The target was a pentatricopeptide repeat-containing protein from Capsicum.

Target sequence: MDTQMGKLIHGHVFKVGLMCDVYVHASLLNMYAQNGEMDDARLLFDKSSQRDVVSFTALINGYALKGRAVGRFEEALELFEQMRNVNVTPSVSTLLSVLSACARVGELKLGNWVRSWIDDHGLGTNIRLVNALIATYAKCGDVKTTRMFIRGIRGERSRVIECYDWRLYTYEQL

Starting minibinder sequence: MTDMERLILMIRIAREMMKNSGNGFTDSDEAVLDDLMDKAYEVADSDDEDLFNEVADELEDHLDDFFDN

Modelled complex:
Amino acid sequence: MDTQMGKLIHGHVFKVGLMCDVYVHASLLNMYAQNGEMDDARLLFDKSSQRDVVSFTALINGYALKGRAVGRFEEALELFEQMRNVNVTPSVSTLLSVLSACARVGELKLGNWVRSWIDDHGLGTNIRLVNALIATYAKCGDVKTTRMFIRGIRGERSRVIECYDWRLYTYEQL
Amino acid sequence: MTDMERLILMIRIAREMMKNSGNGFTDSDEAVLDDLMDKAYEVADSDDEDLFNEVADELEDHLDDFFDN
Repeated sequence: MDTQMGKLIHGHVFKVGLMCDVYVHASLLNMYAQNGEMDDARLLFDKSSQRDVVSFTALINGYALKGRAVGRFEEALELFEQMRNVNVTPSVSTLLSVLSACARVGELKLGNWVRSWIDDHGLGTNIRLVNALIATYAKCGDVKTTRMFIRGIRGERSRVIECYDWRLYTYEQL
Repeated sequence: MTDMERLILMIRIAREMMKNSGNGFTDSDEAVLDDLMDKAYEVADSDDEDLFNEVADELEDHLDDFFDN
């Protein structure tokens, strides 16, 4: 949906009083974020009381994935702090975007928190999260942790890995 | 993962770590990693455990030299 069509729909939704609907709000927010209209997306989010995992994820993903300026990655991390402060449980998608932003701005402390969250919630078998963690530590320059990961990769020499998806994640995430 | 893929991943991760460490990543370091990458591709056509370990050991030795000051 292009920006002009989205703004017309937003105006109509407001006029007919549908702004309170959870799905309408989330759809508008996602529309703005996907189109790169992050200021409009943020304004909609800030004016709403609906601050659930869907709304946080749409903004965090938008700030992290647009790749505009370093300031946009920092905005993703600021929103993640808000998400934590109100105890909204992050999705895997949220964690991936946060790790990407941590890597780009060099925010290792928050990366460590995400690592602990993954361990505490049994997400350590999620291949996408593990590869994102490794990339984050490497890009942040955490020598000790990153060398531990390198030695772990070496130690799997005797294992046969038949998963084609592993190959794609490995080559593309670094 | 194949032995080649493991070495490639190990070398890519090492490159990122070295570049972002603040220790001064040089053209000489890049050349060492490029040479190791070439050797990693040679492992793809081999059952040679010695070649795999040689490349992995050489990478670890370079990391030790780069970080142990």

Every structure and binding outcome below was computed from models rather than measured.

## Mutant 1: positions 5, 9 and 52

With p.Glu5Asp/p.Leu9Thr/p.Phe52Leu installed, the binder was predicted to be far inferior to the starting design, and no reliable complex emerged. In binder helix 1, Glu5 had rested on target Tyr171, and Leu9 on target Ile153 and Leu174. In helix 3, Phe52 had lain against target Arg154 and Arg157. All three replacements were smaller, so lost packing was a plausible cause. The starting design remained the baseline.

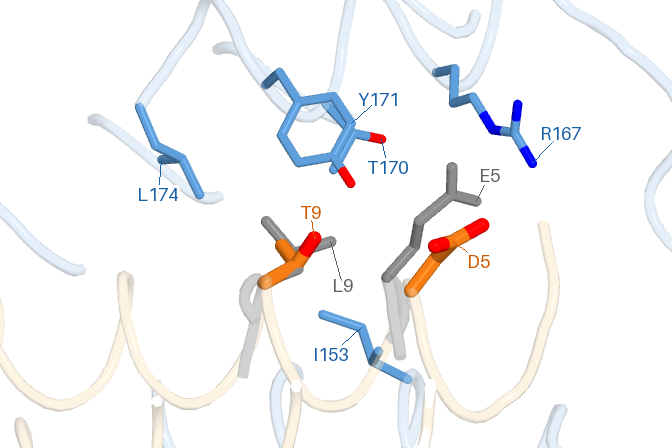
Mutations p.Leu9Thr/p.Glu5Asp laid onto the earlier pose near target Ile153, Tyr171 and Leu174, with old side chains gray, new ones orange and target residues blue. Dashes in these pictures mark polar contacts in a single prediction; the text follows the consensus of the predictions, so the two can differ.

## Mutant 2: positions 13, 17 and 63

Putting p.Ile13Leu/p.Met17Ala/p.Leu63Ile in the binder was expected to raise affinity for the target. In helix 1, Leu13 kept isoleucine's hydrophobic contacts with target Ile134, Ile150 and Leu174, and added Tyr169. Ala17 still touched target Val143 and Thr146 but traded Arg147 for Ala138. In helix 3, Ile63 settled against target Arg147, which leucine had only grazed.

Binder Leu9 also reached target Tyr164, and binder Glu60 gained a salt bridge to target Arg154. The small alanine may have let the helix seat better, though no mutation was tested alone. This became the baseline.

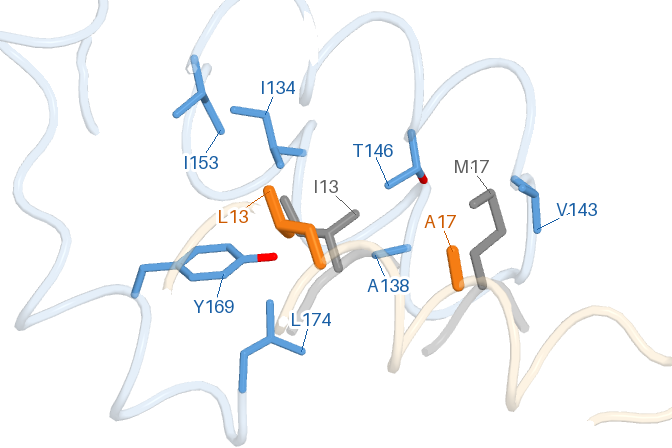
Mutations p.Ile13Leu/p.Met17Ala with target Ile134, Ala138, Val143, Thr146, Tyr169 and Leu174.

## Mutant 3: positions 13, 53 and 59

The predicted effect of p.Leu13Met/p.Asn53Leu/p.Leu59Ala on binding was strongly negative, with no dependable binding mode. Methionine put a longer, more flexible chain into the hydrophobic patch that binder Leu13 had filled. In helix 3, leucine could not reproduce Asn53's side-chain hydrogen bond to target Arg154. Leu59 had only brushed target Ile150, but shrinking it might have loosened the binder's own core. The baseline stayed.

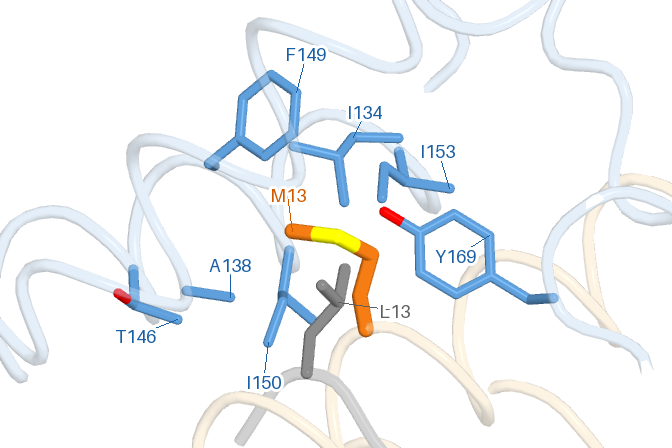
Mutation p.Leu13Met with target Ile134, Phe149, Ile150 and Tyr169.

## Mutant 4: position 16

Carrying p.Glu16Arg alone, the binder was predicted to be much poorer and could not be placed with confidence. Glu16, in helix 1, had packed against target Ala138, Lys139 and Leu174. Arginine brought a longer side chain and a positive charge next to that lysine, so crowding or repulsion could have been responsible. The mutation was dropped.

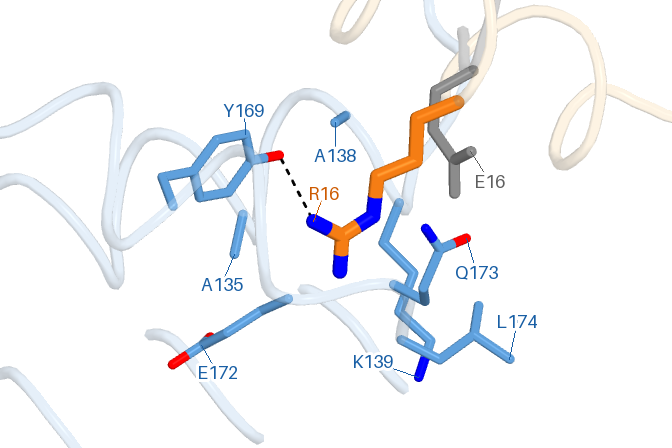
Mutation p.Glu16Arg with target Ala138, Lys139 and Leu174.

## Mutant 5: positions 9, 60 and 63

Introducing p.Leu9His/p.Glu60Ile/p.Ile63Asn was expected to lower affinity sharply, and the model found no convincing complex. Binder Leu9 had packed on target Ile153, Tyr164 and Tyr169, and Ile63 on target Arg147; both became more polar. Binder Glu60 made the opposite switch, losing the carboxylate that had paired with target Arg151 and Arg154. Any of these apparent mismatches could have mattered, and none was kept.

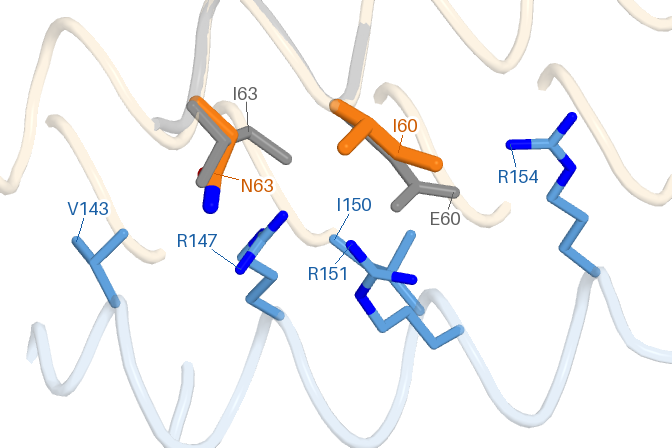
Mutations p.Glu60Ile/p.Ile63Asn laid onto the earlier pose near target Arg147, Arg151 and Arg154.

## Mutant 6: position 20

The modelled effect of p.Asn20Tyr on binding was heavily negative. Asn20, in binder helix 1, had both packed on target Lys139 and hydrogen-bonded to its backbone. Tyrosine kept the packing but lost the bond, and binder Glu16 came away from target Ala138 and Lys139. The ring seemed too bulky for a spot suited to a short amide. The baseline was unchanged.

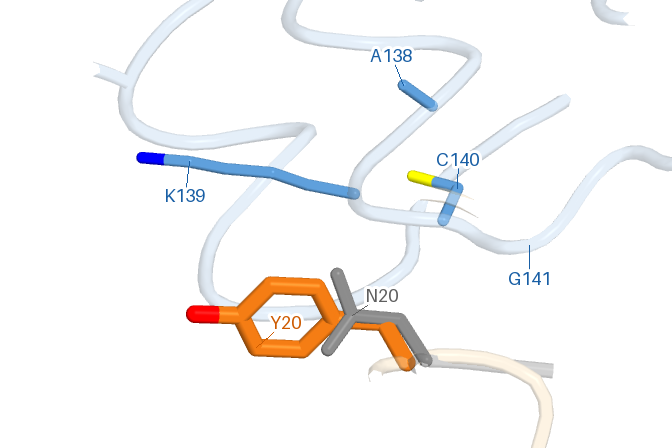
Mutation p.Asn20Tyr with target Ala138, Lys139, Cys140 and Gly141.

## Mutant 7: position 30

With p.Glu30Asp installed, the design was predicted to be a roughly equivalent binder. Neither acid made lasting target contact from this position in helix 2, and the charge was conserved. Elsewhere, binder Asp64 gained a salt bridge to target Arg151 while binder Leu9 lost target Tyr164, shifts with no obvious link to the mutation. It was not carried forward.

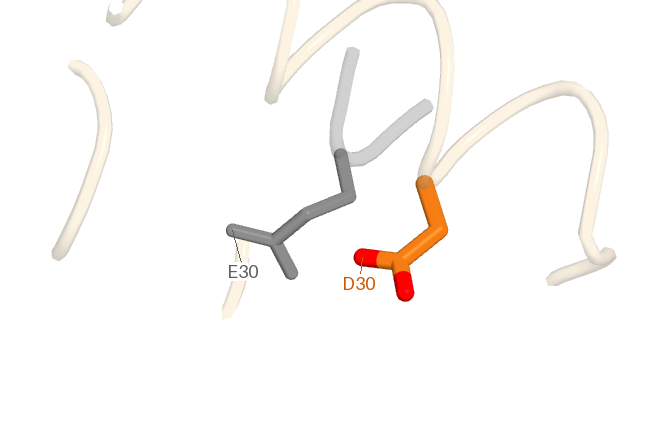
Mutation p.Glu30Asp, with no target residue close enough to be drawn.

## Mutant 8: positions 16, 37 and 60

The combination p.Glu16Phe/p.Met37Phe/p.Glu60Asp was expected to reduce affinity greatly. Binder Phe16 left glutamate's partners for target Asn131, Ile134 and Ala135. Binder Asn20 shifted to target Ala135, losing its packing and backbone hydrogen bond at target Lys139, and binder Ala17 lost target Thr146.

In helix 3, Asp60 kept both salt bridges and Ile63 gained target Ile150, while position 37 in helix 2 stayed off the interface. The pattern suggested that the ring at 16 had displaced helix 1, although it was not tested separately. The baseline held.

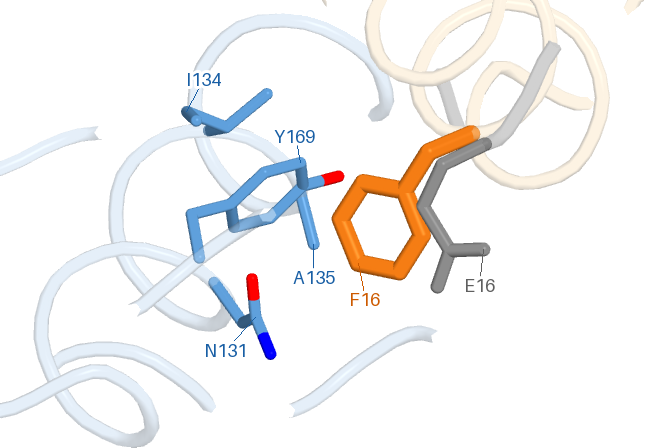
Mutation p.Glu16Phe, with the old binder laid onto the new pose, near target Asn131, Ile134 and Ala135.

## Mutant 9: positions 13, 16, 53 and 64

The computed effect of p.Leu13Asn/p.Glu16Phe/p.Asn53Glu/p.Asp64Leu on binding was severely negative, leaving no trustworthy pose. Binder position 13 offered a polar amide to a hydrophobic patch, and 16 again carried a ring. In helix 3, leucine removed the acid through which Asp64 had paired with target Arg147. Glu53 might in principle have replaced asparagine's bond to target Arg154, but this could not be judged. All four were discarded.

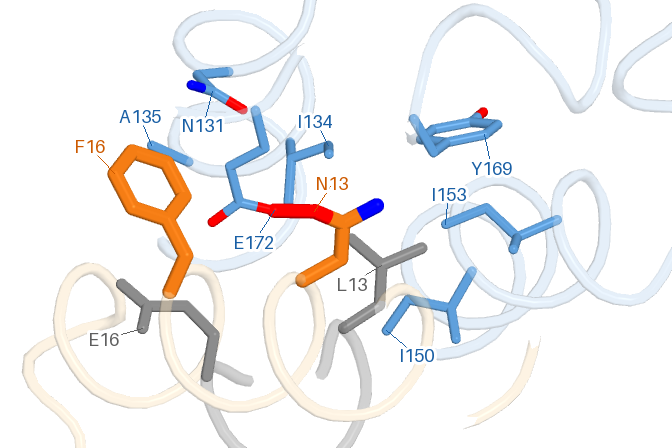
Mutations p.Leu13Asn/p.Glu16Phe with target Asn131, Ile134, Ile150 and Tyr169.

## Mutant 10: positions 13, 16, 59 and 64

Once p.Leu13Thr/p.Glu16Gln/p.Leu59Thr/p.Asp64Thr was installed, the binder was predicted to be far weaker, and its placement was uncertain. Threonine supplied less hydrophobic surface than leucine at binder positions 13 and 59, both near target Ile150. The other mutations neutralized acids beside target Lys139 and Arg147. Packing and charge pairing probably both suffered, so the baseline stood.

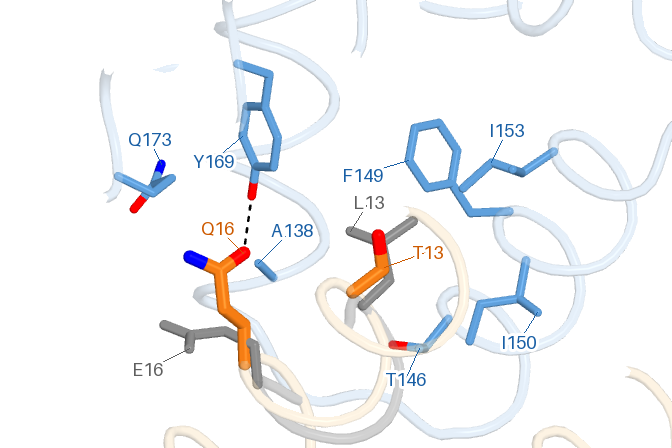
Mutations p.Leu13Thr/p.Glu16Gln with target Ala138, Ile150, Tyr169 and Gln173.

## Mutant 11: position 13

On its own, p.Leu13Phe in the binder was expected to lower affinity substantially. The ring kept target Ile134 and Ile150 and reached Tyr137, Ala138, Thr146 and Phe149, but gave up Tyr169 and Leu174. Touching more residues did not help. Because both side chains were hydrophobic, the likely issue was shape, with leucine better able to span the target's helices and loop. Leu13 was retained.

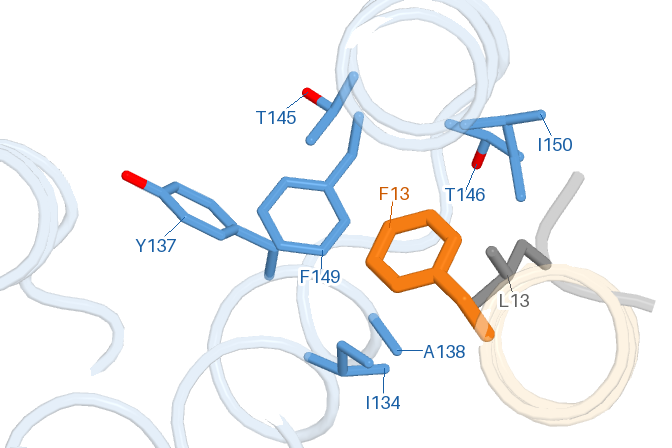
Mutation p.Leu13Phe with target Ile134, Tyr137, Thr146, Phe149 and Ile150.

## Mutant 12: positions 6, 12, 30 and 47

The predicted effect of p.Arg6Gln/p.Arg12Glu/p.Glu30Asp/p.Asp47Gly on binding was negative. In helix 1, Arg6 had packed on target Ile153, whereas glutamine lay against target Arg157. Arg12 had rested on target Leu174, whereas glutamate only skimmed target Thr170. Binder Phe52 also lost target Arg154, although binder Asn20 gained a hydrogen bond to the backbone of target Ala138 and binder Asp64 a salt bridge to target Arg151.

Positions 30 and 47 made no lasting contact, and p.Glu30Asp alone had been neutral. Suspicion therefore fell on losing the arginines, whose long stems can cover hydrophobic residues. The baseline was kept.

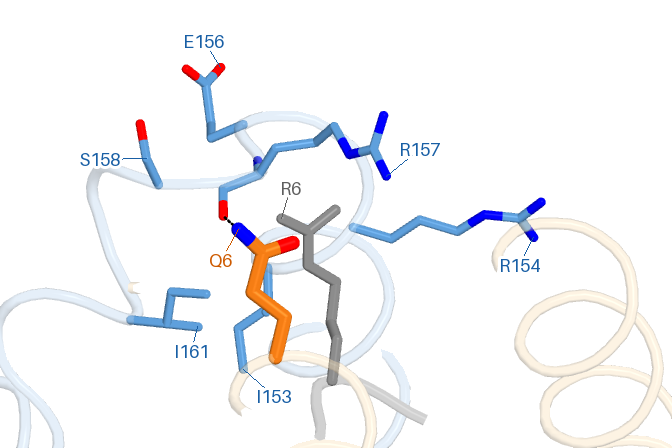
Mutation p.Arg6Gln with target Ile153, Glu156 and Arg157.

## Mutant 13: position 67

With p.Phe67Leu installed, the design was predicted to be a superior binder. Near the end of helix 3, phenylalanine had packed on target Val143 and Lys144. Leucine kept Val143 and exchanged Lys144 for Arg147. The smaller aliphatic side chain probably fitted better between the valine and the arginine's hydrocarbon stem. This single mutation earned the credit, and the mutant became the baseline.

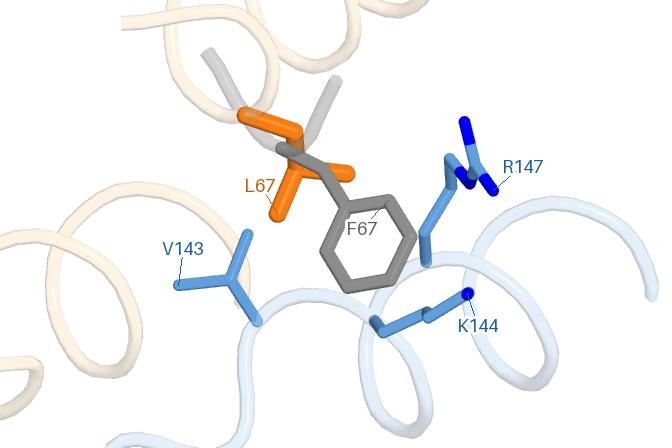
Mutation p.Phe67Leu with target Val143, Lys144 and Arg147.

## Mutant 14: positions 16, 52 and 67

Adding p.Glu16Gln/p.Phe52Leu/p.Leu67Glu was expected to lower affinity. Binder Gln16 kept target Ala138 and Lys139 and added hydrogen bonds to target Tyr169 and Gln173. Binder Glu67 stayed on target Val143 and formed a salt bridge with target Arg147. However, Leu52 lost the contact that phenylalanine had made with target Arg154, and binder Asn53 now bonded to that arginine through its backbone instead of its side chain. The new polar contacts may not have repaid the lost packing and the cost of shedding water. None was adopted.

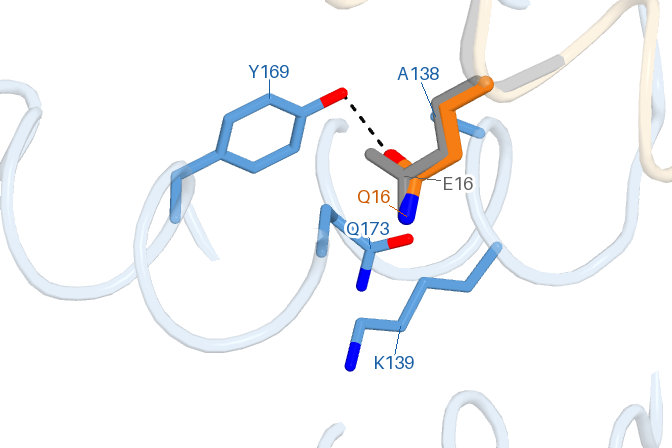
Mutation p.Glu16Gln with target Ala138, Lys139, Tyr169 and Gln173.

## Mutant 15: positions 16, 47, 52 and 59

The modelled effect of p.Glu16Val/p.Asp47Gly/p.Phe52Tyr/p.Leu59Met on binding was positive. Binder Val16 preserved the packing on target Ala138 and Lys139, suggesting that a negative charge was unnecessary there. In helix 3, Tyr52 lay against target Arg157 instead of Arg154, and the longer Met59 made real contact with target Ile150, which leucine had only brushed. Gly47, in a binder loop, stayed clear of the target. Better packing was a reasonable explanation, but the contributions could not be separated. All four entered the new baseline.

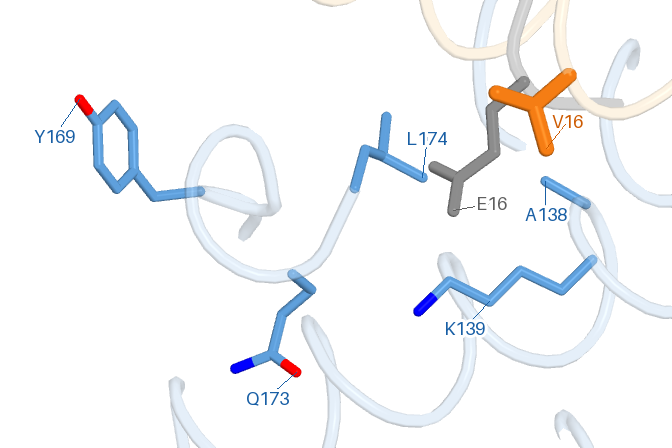
Mutation p.Glu16Val with target Ala138, Lys139 and Tyr169.

## Mutant 16: positions 9, 13, 59 and 67

Bearing p.Leu9Met/p.Leu13Glu/p.Met59Glu/p.Leu67Phe, the binder was predicted to be far inferior, with no credible docked structure. Binder Leu13 and Met59 had both packed on target Ile150, where two carboxylates would probably be costly to bury. The mutant also altered binder Leu9, the partner of target Ile153, and undid the favorable change at 67. It was set aside.

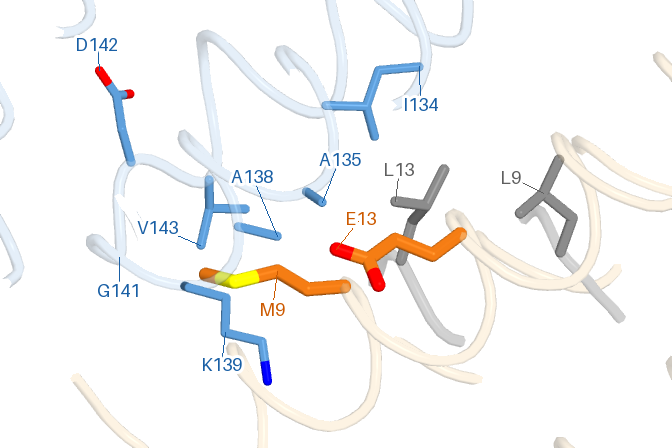
Mutations p.Leu13Glu/p.Leu9Met with target Ile134, Ala138, Lys139 and Val143.

## The final design and what the predictions favored

Mutant 15 was the best overall, predicted to bind far better than the starting design and with a confidently modelled interface. It carried p.Ile13Leu/p.Glu16Val/p.Met17Ala/p.Asp47Gly/p.Phe52Tyr/p.Leu59Met/p.Leu63Ile/p.Phe67Leu.

Final sequence: MTDMERLILMIRLARVAMKNSGNGFTDSDEAVLDDLMDKAYEVADSGDEDLYNEVADEMEDHIDDFLDN

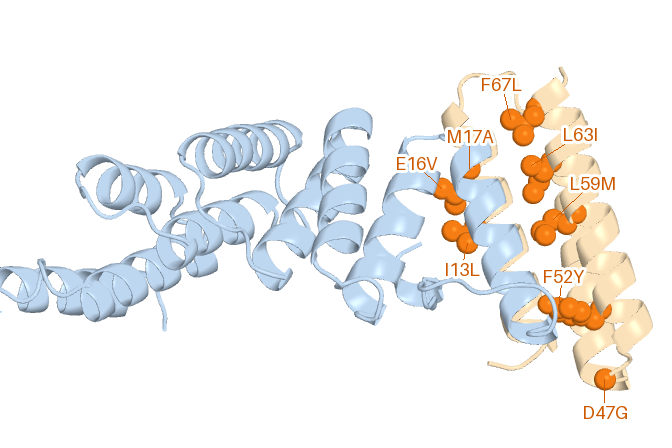
The whole final complex, with the target pale blue, the binder pale orange and side chains that differ from the start as orange spheres.

In helix 1, the predictions favored aliphatic binder residues, Leu9, Met10 and Leu13, over target Ile134, Ile150, Ile153 and Leu174. Compact Val16 and Ala17 suited the surface around target Ala138, with Asn20 bonding to the backbone of target Lys139. Binder Arg6 and Arg12 looked worth keeping, for a salt bridge to target Glu156 and a hydrogen bond to the backbone of target Tyr171, respectively.

In helix 3, they favored acidic or polar binder residues at 49, 53, 57, 60 and 64, facing target Arg147, Arg151, Arg154 and Arg157. Alongside these sat an aromatic at 52, methionine at 59 against target Ile150, and aliphatic residues at 63 and 67 against target Arg147.

The clearest things to avoid, each tested alone, were phenylalanine at binder position 13, arginine at 16 and tyrosine at 20, while phenylalanine at 67 was less favorable than leucine. Polar residues at 9, 13 or 59, and removal of the acids at 60 or 64, were also disfavored, though only in combination with other mutations.